# An antibody Fv against a DUF4873 domain

The target, a DUF4873 domain-containing protein from Actinomycetes: MSDDEEGYTGTAELVFDTETVPVEVELRGFFQPIDGRYHWYGRVAANDQVSALVEAGARAALLRTPTGEARGTLTDPDPWRRYRVDGISTPPFQVG

The starting Fv: VH: QVQLVQSGAEVKKPGASVKVSCKASGYTFTDHELHWVRQAPGQGLEWMGYITPGAGKTEYNQKFKDRVTMTRDTSTSTVYMELSSLRSEDTAVYYCARLDKFFGILDYWGQGTLVTVSS VL: DVVMTQSPLSLPVTLGQPASISCRSSQSLLDDFGDNLLHWFQQRPGQSPRRLIYKASNRASGVPDRFSGSGSGTDFTLKISRVEAEDVGVYYCSQALQLPMTFGGGTKVEIK

Structure prediction before any mutation:
């Protein structure tokens, strides 16, 4: 079955200490049998507010989608300013 | 619908500067980087750089960094590319193109602006 | 800079027959998500380039299904299963993994 990996693509919010930023995301996730945890990760579409916050020192935010929310770590922008977001345990989207 | 409309063709002498405009419509101007790519006659495509229209941040191909300036005017949804110290090898069609914010592909292109540099 | 090499430079094709275009990069185009950041563009005579294939194998909106992309890492292929008259033009691959964005030299497809 193609796409057995769970995921979400669409609109979301990144909730930082000082503000909430509407974003678009492409998220994926899988259960890691070795550590017994669900791992989720993805890309945040380029967003000037996100870039400004991470450049000012933010490293994490609550990622909220229509079906769930979870805290994620923001790292490693690509040359097109799309940030990686990832986390462990309950993902910010419904697993089904 | 997304449109990128560029200013008209220009003829310049060596050593001059040219400023090409690109007016965007059909989407939220500040949501997408605008890139500039040039094409010399009968040649391939060469990436020049981009500007983020919201923040005004730029990234230039090192080849052009001392001669190119990209700016924008958010009130008119327009970006500009200025290339100085023109040489005959700068004769090309200059395109603006929008970056898709998910897939990293230049998804909409302007019609192109021919800049001819001749004595 | 990542060097993108296309072959052939010129590809005369009989109408209705398949066409295949090769693109090679000087280094791997896989990102840390497992996506190949390799894109294909079509430039019809007298027109601007238009998006064709993104991330090696995904057709852009409005692109006919006779176009397909494949490959991974450093070796990529664009195929047209049955060439039509409207497919005449120059095809470019590009990499979007790192700065500066770079393009292949182009492959001119024409009907013979």
């Amino acid at each position: 079955m193609s796409d057995d990996e769970e995921g979400y693509t669409g609109t979301a919010e990144l909730v930082f200490d000082t503000e909430t930023v509407p974003v678009e995301v492409e998220l994926r996730g899988f259960f890691q049998p070795i550590d017994g945890r669900y791992h989720w990760y993805g890309r945040v579409a380029a967003n000037d507010q996100v870039s400004a916050l991470v450049e000012a020192g933010a490293r994490a935010a609550l990622l909220r989608t229509p079906t769930g929310e979870a805290r994620g770590t923001l790292t490693d922008p690509d040359p097109w300013r799309r940030y990686r977001v990832d986390g462990i345990s309950t993902p910010p989207f419904q697993v089904g | 619908q997304v449109q990128l409309v560029q200013s008209g063709a220009e003829v310049k002498k060596p050593g001059a500067s040219v400023k090409v405009s690109c007016k965007a419509s059909g989407y939220t101007f500040t949501d997408h980087e605008l890139h500039w790519v040039r094409q010399a006659p009968g040649q391939g495509l060469e990436w020049m750089g981009y500007i983020t229209p919201g923040a005004g941040k730029t990234e230039y191909n090192q080849k052009f960094k001392d001669r190119v300036t990209m700016t924008r005017d958010t009130s008119t949804s327009t970006v500009y590319m200025e290339l100085s110290s023109l040489r005959s090898e700068d004769t090309a069609v200059y395109y603006c193109a929008r970056l898709d914010k998910f897939f990293g592909i230049l998804d909409y292109w302007g019609q192109g602006t021919l800049v001819t540099v001749s004595s | 800079d990542v060097v993108m090499t296309q072959s052939p430079l010129s590809l005369p094709v009989t109408l209705g027959q398949p066409a295949s275009i090769s693109c090679r990069s000087s280094q791997s185009l896989l990102d840390d998500f497992g996506d190949n950041l390799l894109h294909w563009f079509q430039q019809r005579p007298g027109q601007s380039p238009r998006r064709l294939i993104y991330k090696a194998s995904n057709r852009a909106s409005g692109v006919p299904d006779r176009f397909s992309g494949s490959g991974s890492g450093t070796d990529f292929t664009l195929k047209i299963s049955r060439v039509e008259a409207e497919d005449v033009g120059v095809y470019y691959c590009s990499q979007a993994l790192q700065l500066p964005m770079t393009f292949g030299g182009g492959t001119k497809v024409e009907i013979k």

The site spans target strands carrying E24, V25, E26, R28, Y41, G42, R43 and R84, a loop from P79 to R82, and nearby A45 and D48. Binder residues are labelled VH or VL, and unlabelled residues belong to the target. Numbering is sequential along each chain.

All structures here are predicted, and every verdict on binding is computed from them rather than measured. Each step is compared with the working design, the best one so far.

## The W80 loop and the charges beside it

Step 1 makes the changes VH T52V and VL L99I. VH T52 rests against R81, and VL L99 against P79 and W80. The variant's predicted binding parallels that of the working design, which stays as it is. Both new residues keep the old contacts, as might be expected from swaps that preserve size.

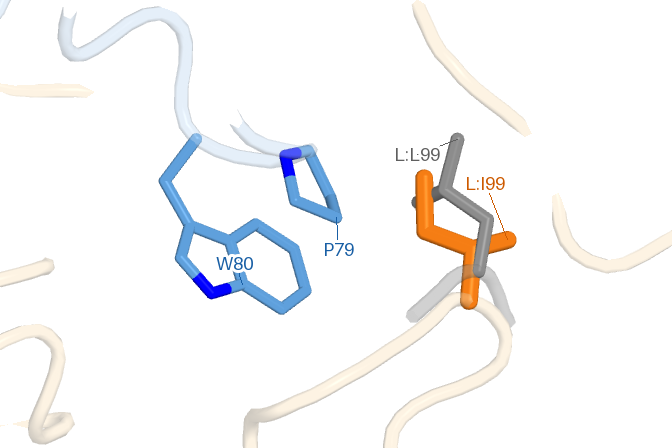
VL L99I beside target P79 and W80, with the old side chain in gray, the new one in orange and target residues in blue. Dashes in these pictures mark polar contacts in a single prediction; the text goes by what most predictions agree on, which may be fewer bonds.

Step 2 combines VL D31S and VL L97I. VL D31 forms a salt bridge with R43, while VL L97 only grazes P79. Benchmarked against the working design, the variant ranks lower for predicted binding and is dropped. It cannot be placed reliably on the target. Losing the charge that pairs with R43 is the likelier cause, though neither change is tested alone.

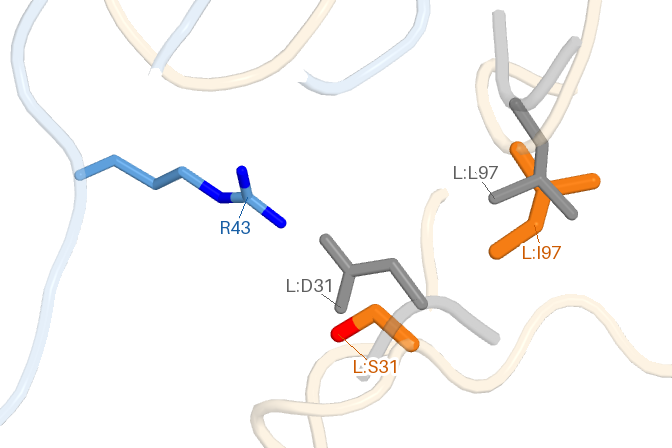
VL D31S and VL L97I, with target R43.

Step 3 tries VH Y50D. The tyrosine hydrogen-bonds to the backbone of P79 and lies against W80. With the change, the binder is predicted to hold the target about as firmly, and the tyrosine stays. VH D50 forms a salt bridge with R81, as does VH E33, so charge pairing may make up for the lost ring and hydrogen bond.

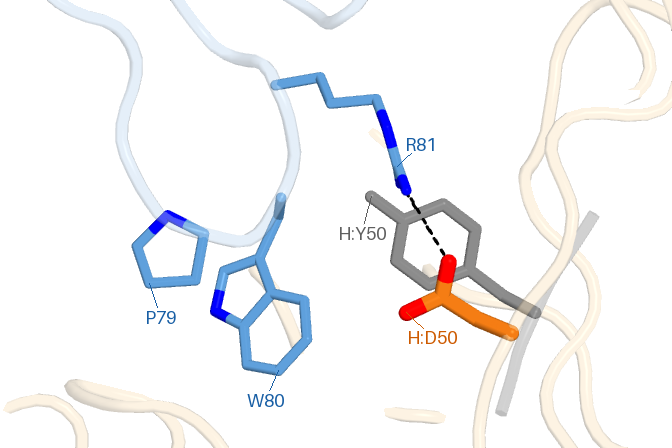
VH Y50D with target P79, W80 and R81.

## The strand face

Step 4 pairs VH F102Q with VL F33Q. VH F102 covers E24, V25 and A45, and its backbone hydrogen-bonds to R82. VL F33 lies over Y41, G42, R43 and R84, with a backbone hydrogen bond to R28. Per the model, the pair probably lowers affinity sharply, and it is set aside. No dependable bound structure emerges. Flexible, polar glutamine is likely a poor substitute for a broad nonpolar ring at one or both sites.

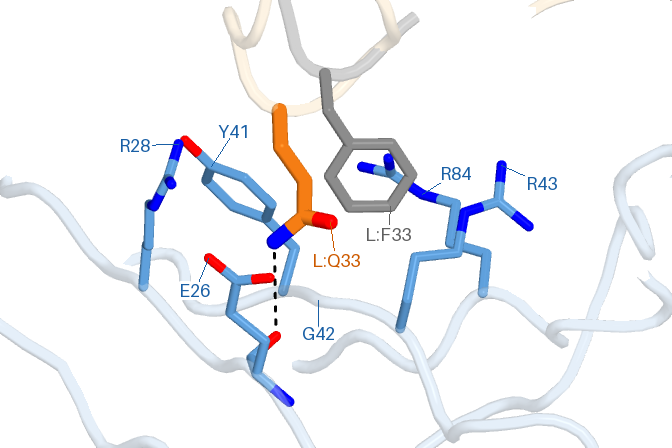
VL F33Q with target E26, R28, Y41, G42, R43 and R84.

Step 5 makes VH Y50V and VL F33S, replacing the ring beside P79 and W80 and the ring over Y41 and R43. Our model suggests that this greatly hinders recognition of the target, so neither change is kept. The binding position becomes uncertain. Serine probably covers too little of the strands, and valine offers neither the hydrogen bond of tyrosine nor the charge of aspartate. Either could be responsible.

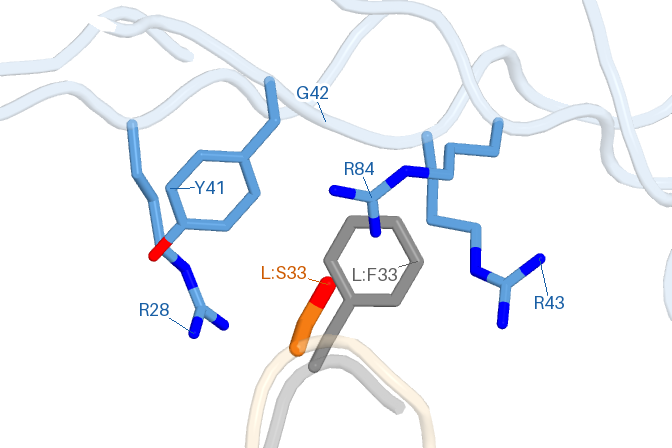
VL F33S, with the variant laid onto the earlier design's pose, near target R28, Y41, G42, R43 and R84.

Step 6 introduces VL D35V and VL L97V. VL D35 forms a salt bridge with R28, and VL L97 sits at the fringe near P79. The variant's predicted binding falls far short of the working design's, and it is discarded. The model finds no trustworthy placement. Valine cannot balance the charge of R28, a plausible explanation, although VL L97V may contribute.

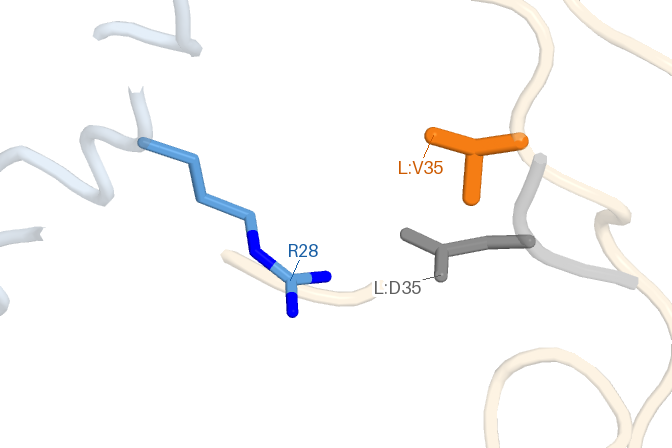
VL D35V with target R28.

## Around D48, R81 and W80

Step 7 changes the neighbours VH G54T and VH A55N. The glycine just brushes D48, while the alanine rests on it and hydrogen-bonds to it through the backbone. Against the working design, the variant ranks far lower for predicted binding and is not kept. Its bound structure is unreliable. Glycine permits backbone angles that threonine resists, so the CDR-H2 turn may be distorted, or the larger side chains may crowd D48.

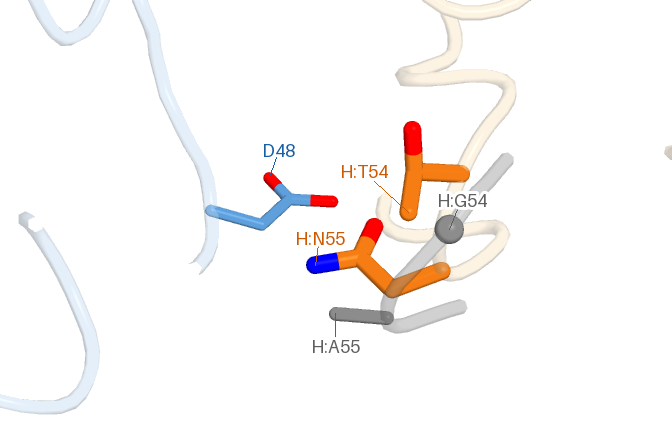
VH G54T and VH A55N with target D48.

Step 8 makes VH A55S and VL A96S. Each alanine touches a target residue and hydrogen-bonds to it through the backbone: D48 for VH A55, and W80 for VL A96. With both serines, the binder is predicted to hold the target more firmly, and this becomes the working design. VH S55 keeps the backbone bond and adds a side-chain hydrogen bond to D48, while VL S96 keeps the old contacts. A small hydroxyl suits a carboxylate and probably explains the gain, though the changes are not separated.

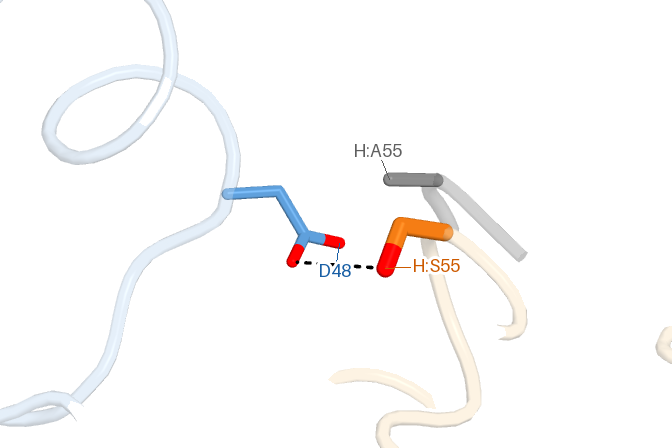
VH A55S with target D48.

Step 9 combines VH K57Y and VL L99A. The lysine forms a salt bridge with target E55, and the leucine touches P79 and W80. Per the model, the pair probably boosts affinity, and both changes are carried forward. VH Y57 leans on R81, VL A99 touches W80 alone, and VH E33 and framework residue VH W47 gain contact with W80. The smaller alanine may let W80 settle between the chains, and removing a positive charge near R81 may also help.

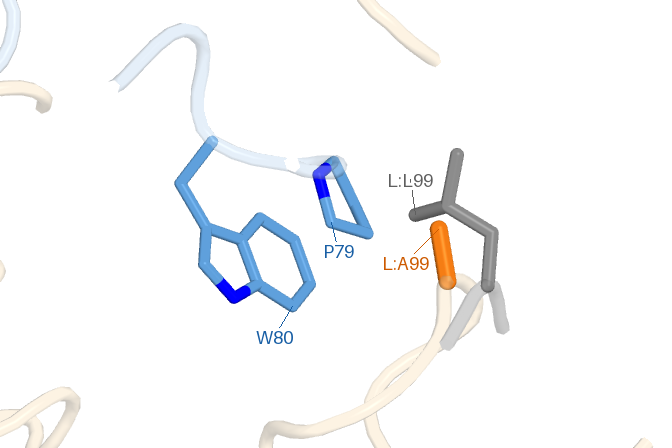
VL L99A with target P79 and W80.

Step 10 tries VL S96W, where serine touches W80 and makes a backbone hydrogen bond to it. Our model suggests that this severely hinders recognition, and serine stays. The complex is no longer predicted with confidence. There is probably no room for another indole so close to W80.

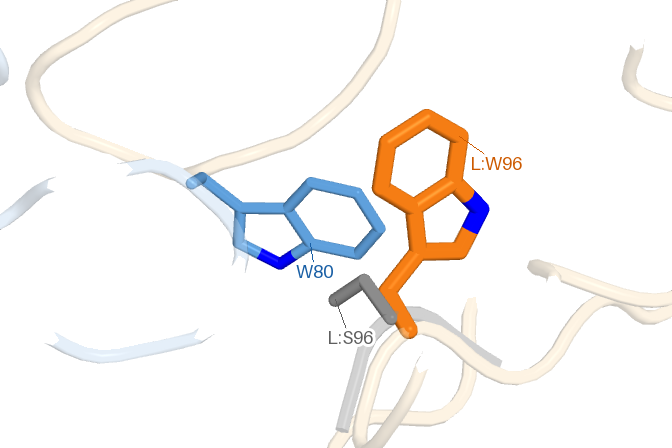
VL S96W, with the variant laid onto the earlier design's pose, beside target W80.

## CDR-H2 and the light-chain loops

Step 11 makes VH Y57A and VL F33I. The tyrosine leans on R81, and the phenylalanine spans Y41, G42, R43 and R84. The variant's predicted binding parallels that of the working design, which is retained. VH A57 hardly reaches R81. VL I33 keeps the backbone bond to R28 and rests on R28 and Y41, while VL D32 picks up a salt bridge with R43 and a backbone hydrogen bond to R84. Unlike glutamine or serine, isoleucine preserves nonpolar bulk, which may be enough with this help from its neighbour.

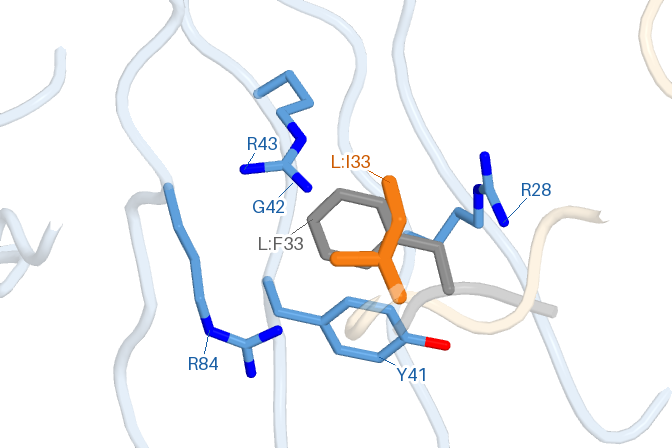
VL F33I with target R28, Y41, G42, R43 and R84.

Step 12 tries VL L97Y, at a leucine that scarcely meets P79. Benchmarked against the working design, the variant ranks about equally for predicted binding and is not adopted. Tyrosine is just as peripheral. This tolerance hints that the lost aspartates mattered more than VL position 97 in steps 2 and 6.

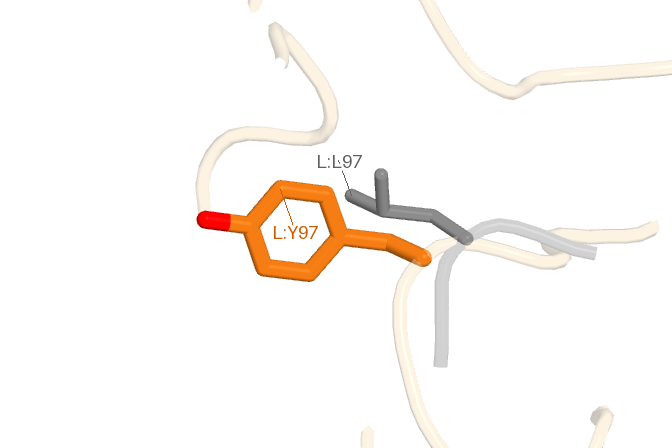
VL L97Y, with no target residue close enough to be drawn.

Step 13 pairs VH Y50L with VL K55Y. The tyrosine bonds to the P79 backbone and touches W80, while the lysine forms a salt bridge with E26 but sits near the like charge of R28. With these changes, the binder is predicted to hold the target far less firmly, so both are dropped. VH L50 touches W80 without the hydrogen bond, and VL Y55 merely skims R82. VH S55 also stops resting on D48, and VL A99 loses W80. Giving up polar contacts in both chains may shift the whole fit.

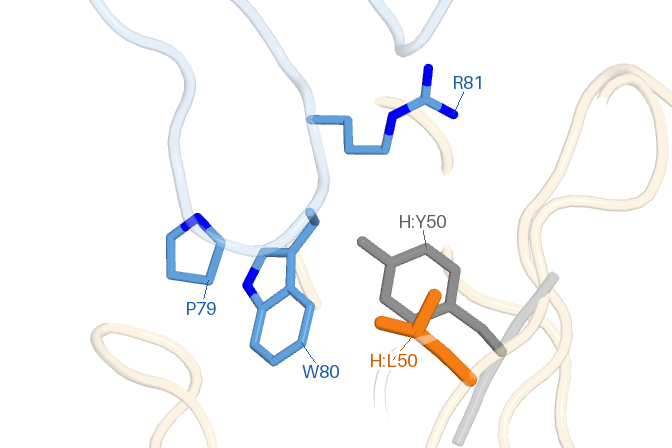
VH Y50L with target P79, W80 and R81.

## The surroundings of W80 and R81

Step 14 makes VH E33H and VL A99S, both at residues touching W80. Per the model, the pair probably leaves affinity about the same, and the working design stands. VH H33 keeps contact with W80 and hydrogen-bonds to its backbone, but VL S99 only brushes P79 and W80, and VH F102 loses a contact with T9. The gains and losses may cancel.

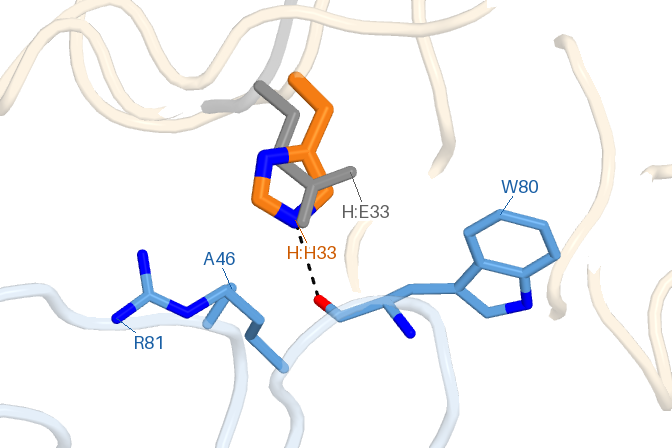
VH E33H with target A46, W80 and R81.

Step 15 tries VH Y57F, removing the hydroxyl from the ring that leans on R81. Our model suggests that this has little effect on recognition, and tyrosine stays. Phenylalanine makes the same contact, so the hydroxyl appears dispensable.

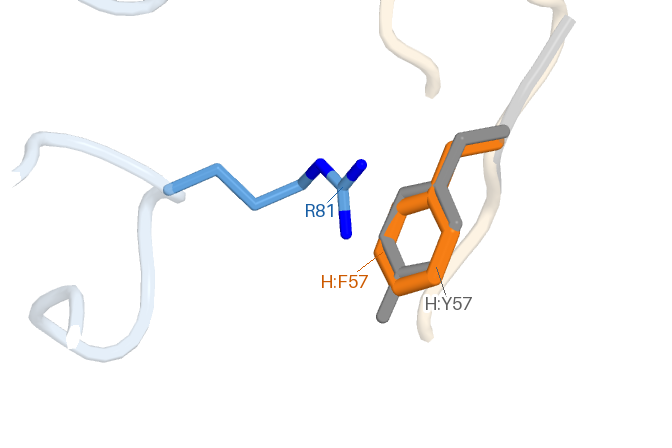
VH Y57F with target R81.

Step 16 makes VL S96L, again at the serine that touches and hydrogen-bonds to W80. The variant's predicted binding underperforms the working design's, and it is set aside. Leucine keeps both interactions, so the contacts do not explain the loss. Together with the steeper drop for tryptophan, the result suggests that space here is tight.

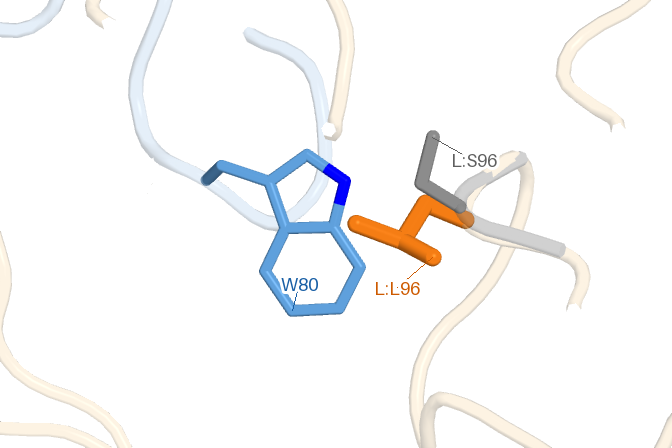
VL S96L with target W80.

Step 17 tries VH Y57I, replacing the ring against R81 with a branched side chain. The variant ranks about level with the working design for predicted binding and is not taken up. Isoleucine also rests on R81. Aromatic character seems unnecessary here, so the gain in step 9 probably owes little to the ring itself.

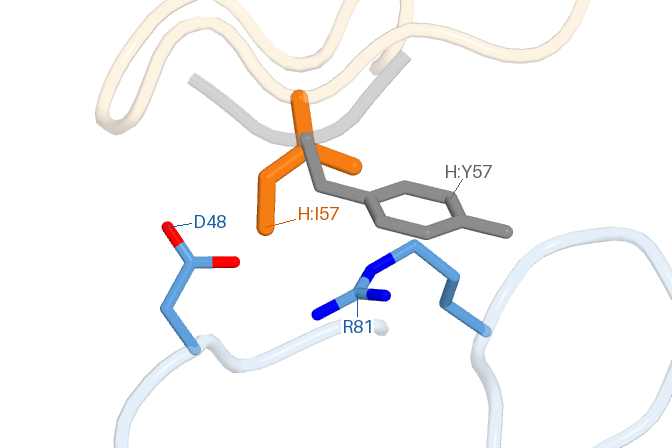
VH Y57I with target D48 and R81.

Step 18 makes VH L99M in CDR-H3, where leucine lies against W80. With methionine, the binder is predicted to hold the target more firmly, and this becomes the working design. VH M99 still touches W80, while VH E33 loses contact with W80 and VH F102 with T9. These contacts do not account for the gain, but the flexible, unbranched side chain may follow the indole surface more closely.

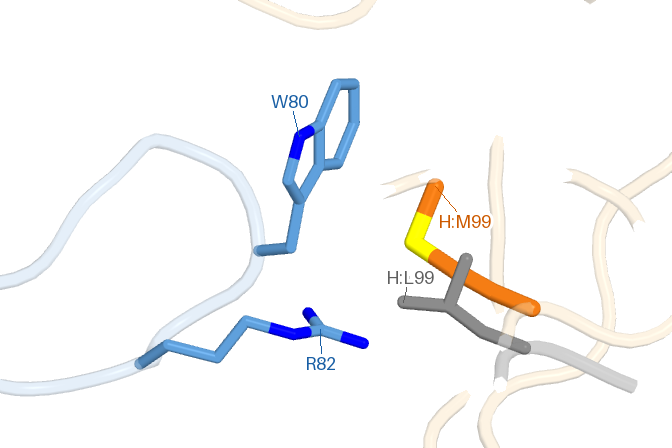
VH L99M with target W80 and R82.

## What this target wants from a binder

The best design overall carries VH A55S, VH K57Y, VH L99M, VL A96S and VL L99A. It ranks far above the start for predicted binding, and its interface is modelled with confidence.

Its sequence is: VH: QVQLVQSGAEVKKPGASVKVSCKASGYTFTDHELHWVRQAPGQGLEWMGYITPGSGYTEYNQKFKDRVTMTRDTSTSTVYMELSSLRSEDTAVYYCARMDKFFGILDYWGQGTLVTVSS VL: DVVMTQSPLSLPVTLGQPASISCRSSQSLLDDFGDNLLHWFQQRPGQSPRRLIYKASNRASGVPDRFSGSGSGTDFTLKISRVEAEDVGVYYCSQSLQAPMTFGGGTKVEIK

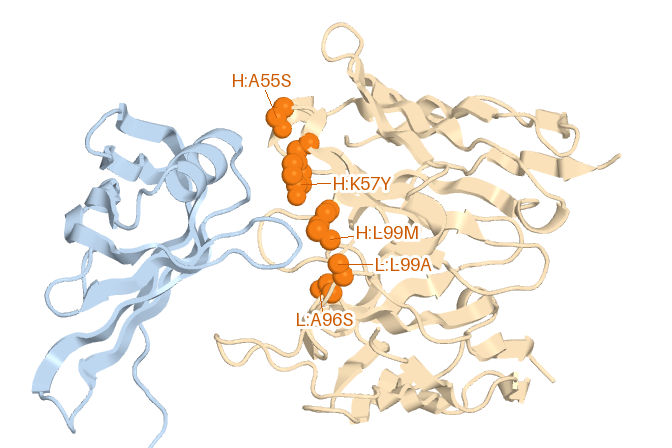
The whole final complex, with the target in pale blue, the binder in pale orange and side chains that differ from the start as orange spheres.

The predictions favor a close enclosure for W80, formed by VH H35, VH W47, VH Y50, VH M99, VL S96, VL A99 and VL M101. Methionine is preferred to leucine at VH 99, and VL 96 should stay small. At VH 50, tyrosine or aspartate supplies a polar contact with the loop, whereas valine and leucine appear only in pairs that fare poorly.

On the strands, the predictions favor nonpolar bulk at VH 102 and VL 33, along with complementary charges: VL D31 for R43, VL D35 for R28 and VH K101 for E24. The evidence comes from paired changes, and VH K101 is never varied. Beside D48, the favored combination is glycine at VH 54 and serine at VH 55. VH 57 and VL 97 accept varied side chains with little predicted effect.

The changes to avoid, by these predictions, are adding bulk at VL 96, enlarging VH 54 and VH 55 together, replacing the strand-facing phenylalanines with polar residues, and removing the aspartates that meet the target's arginines.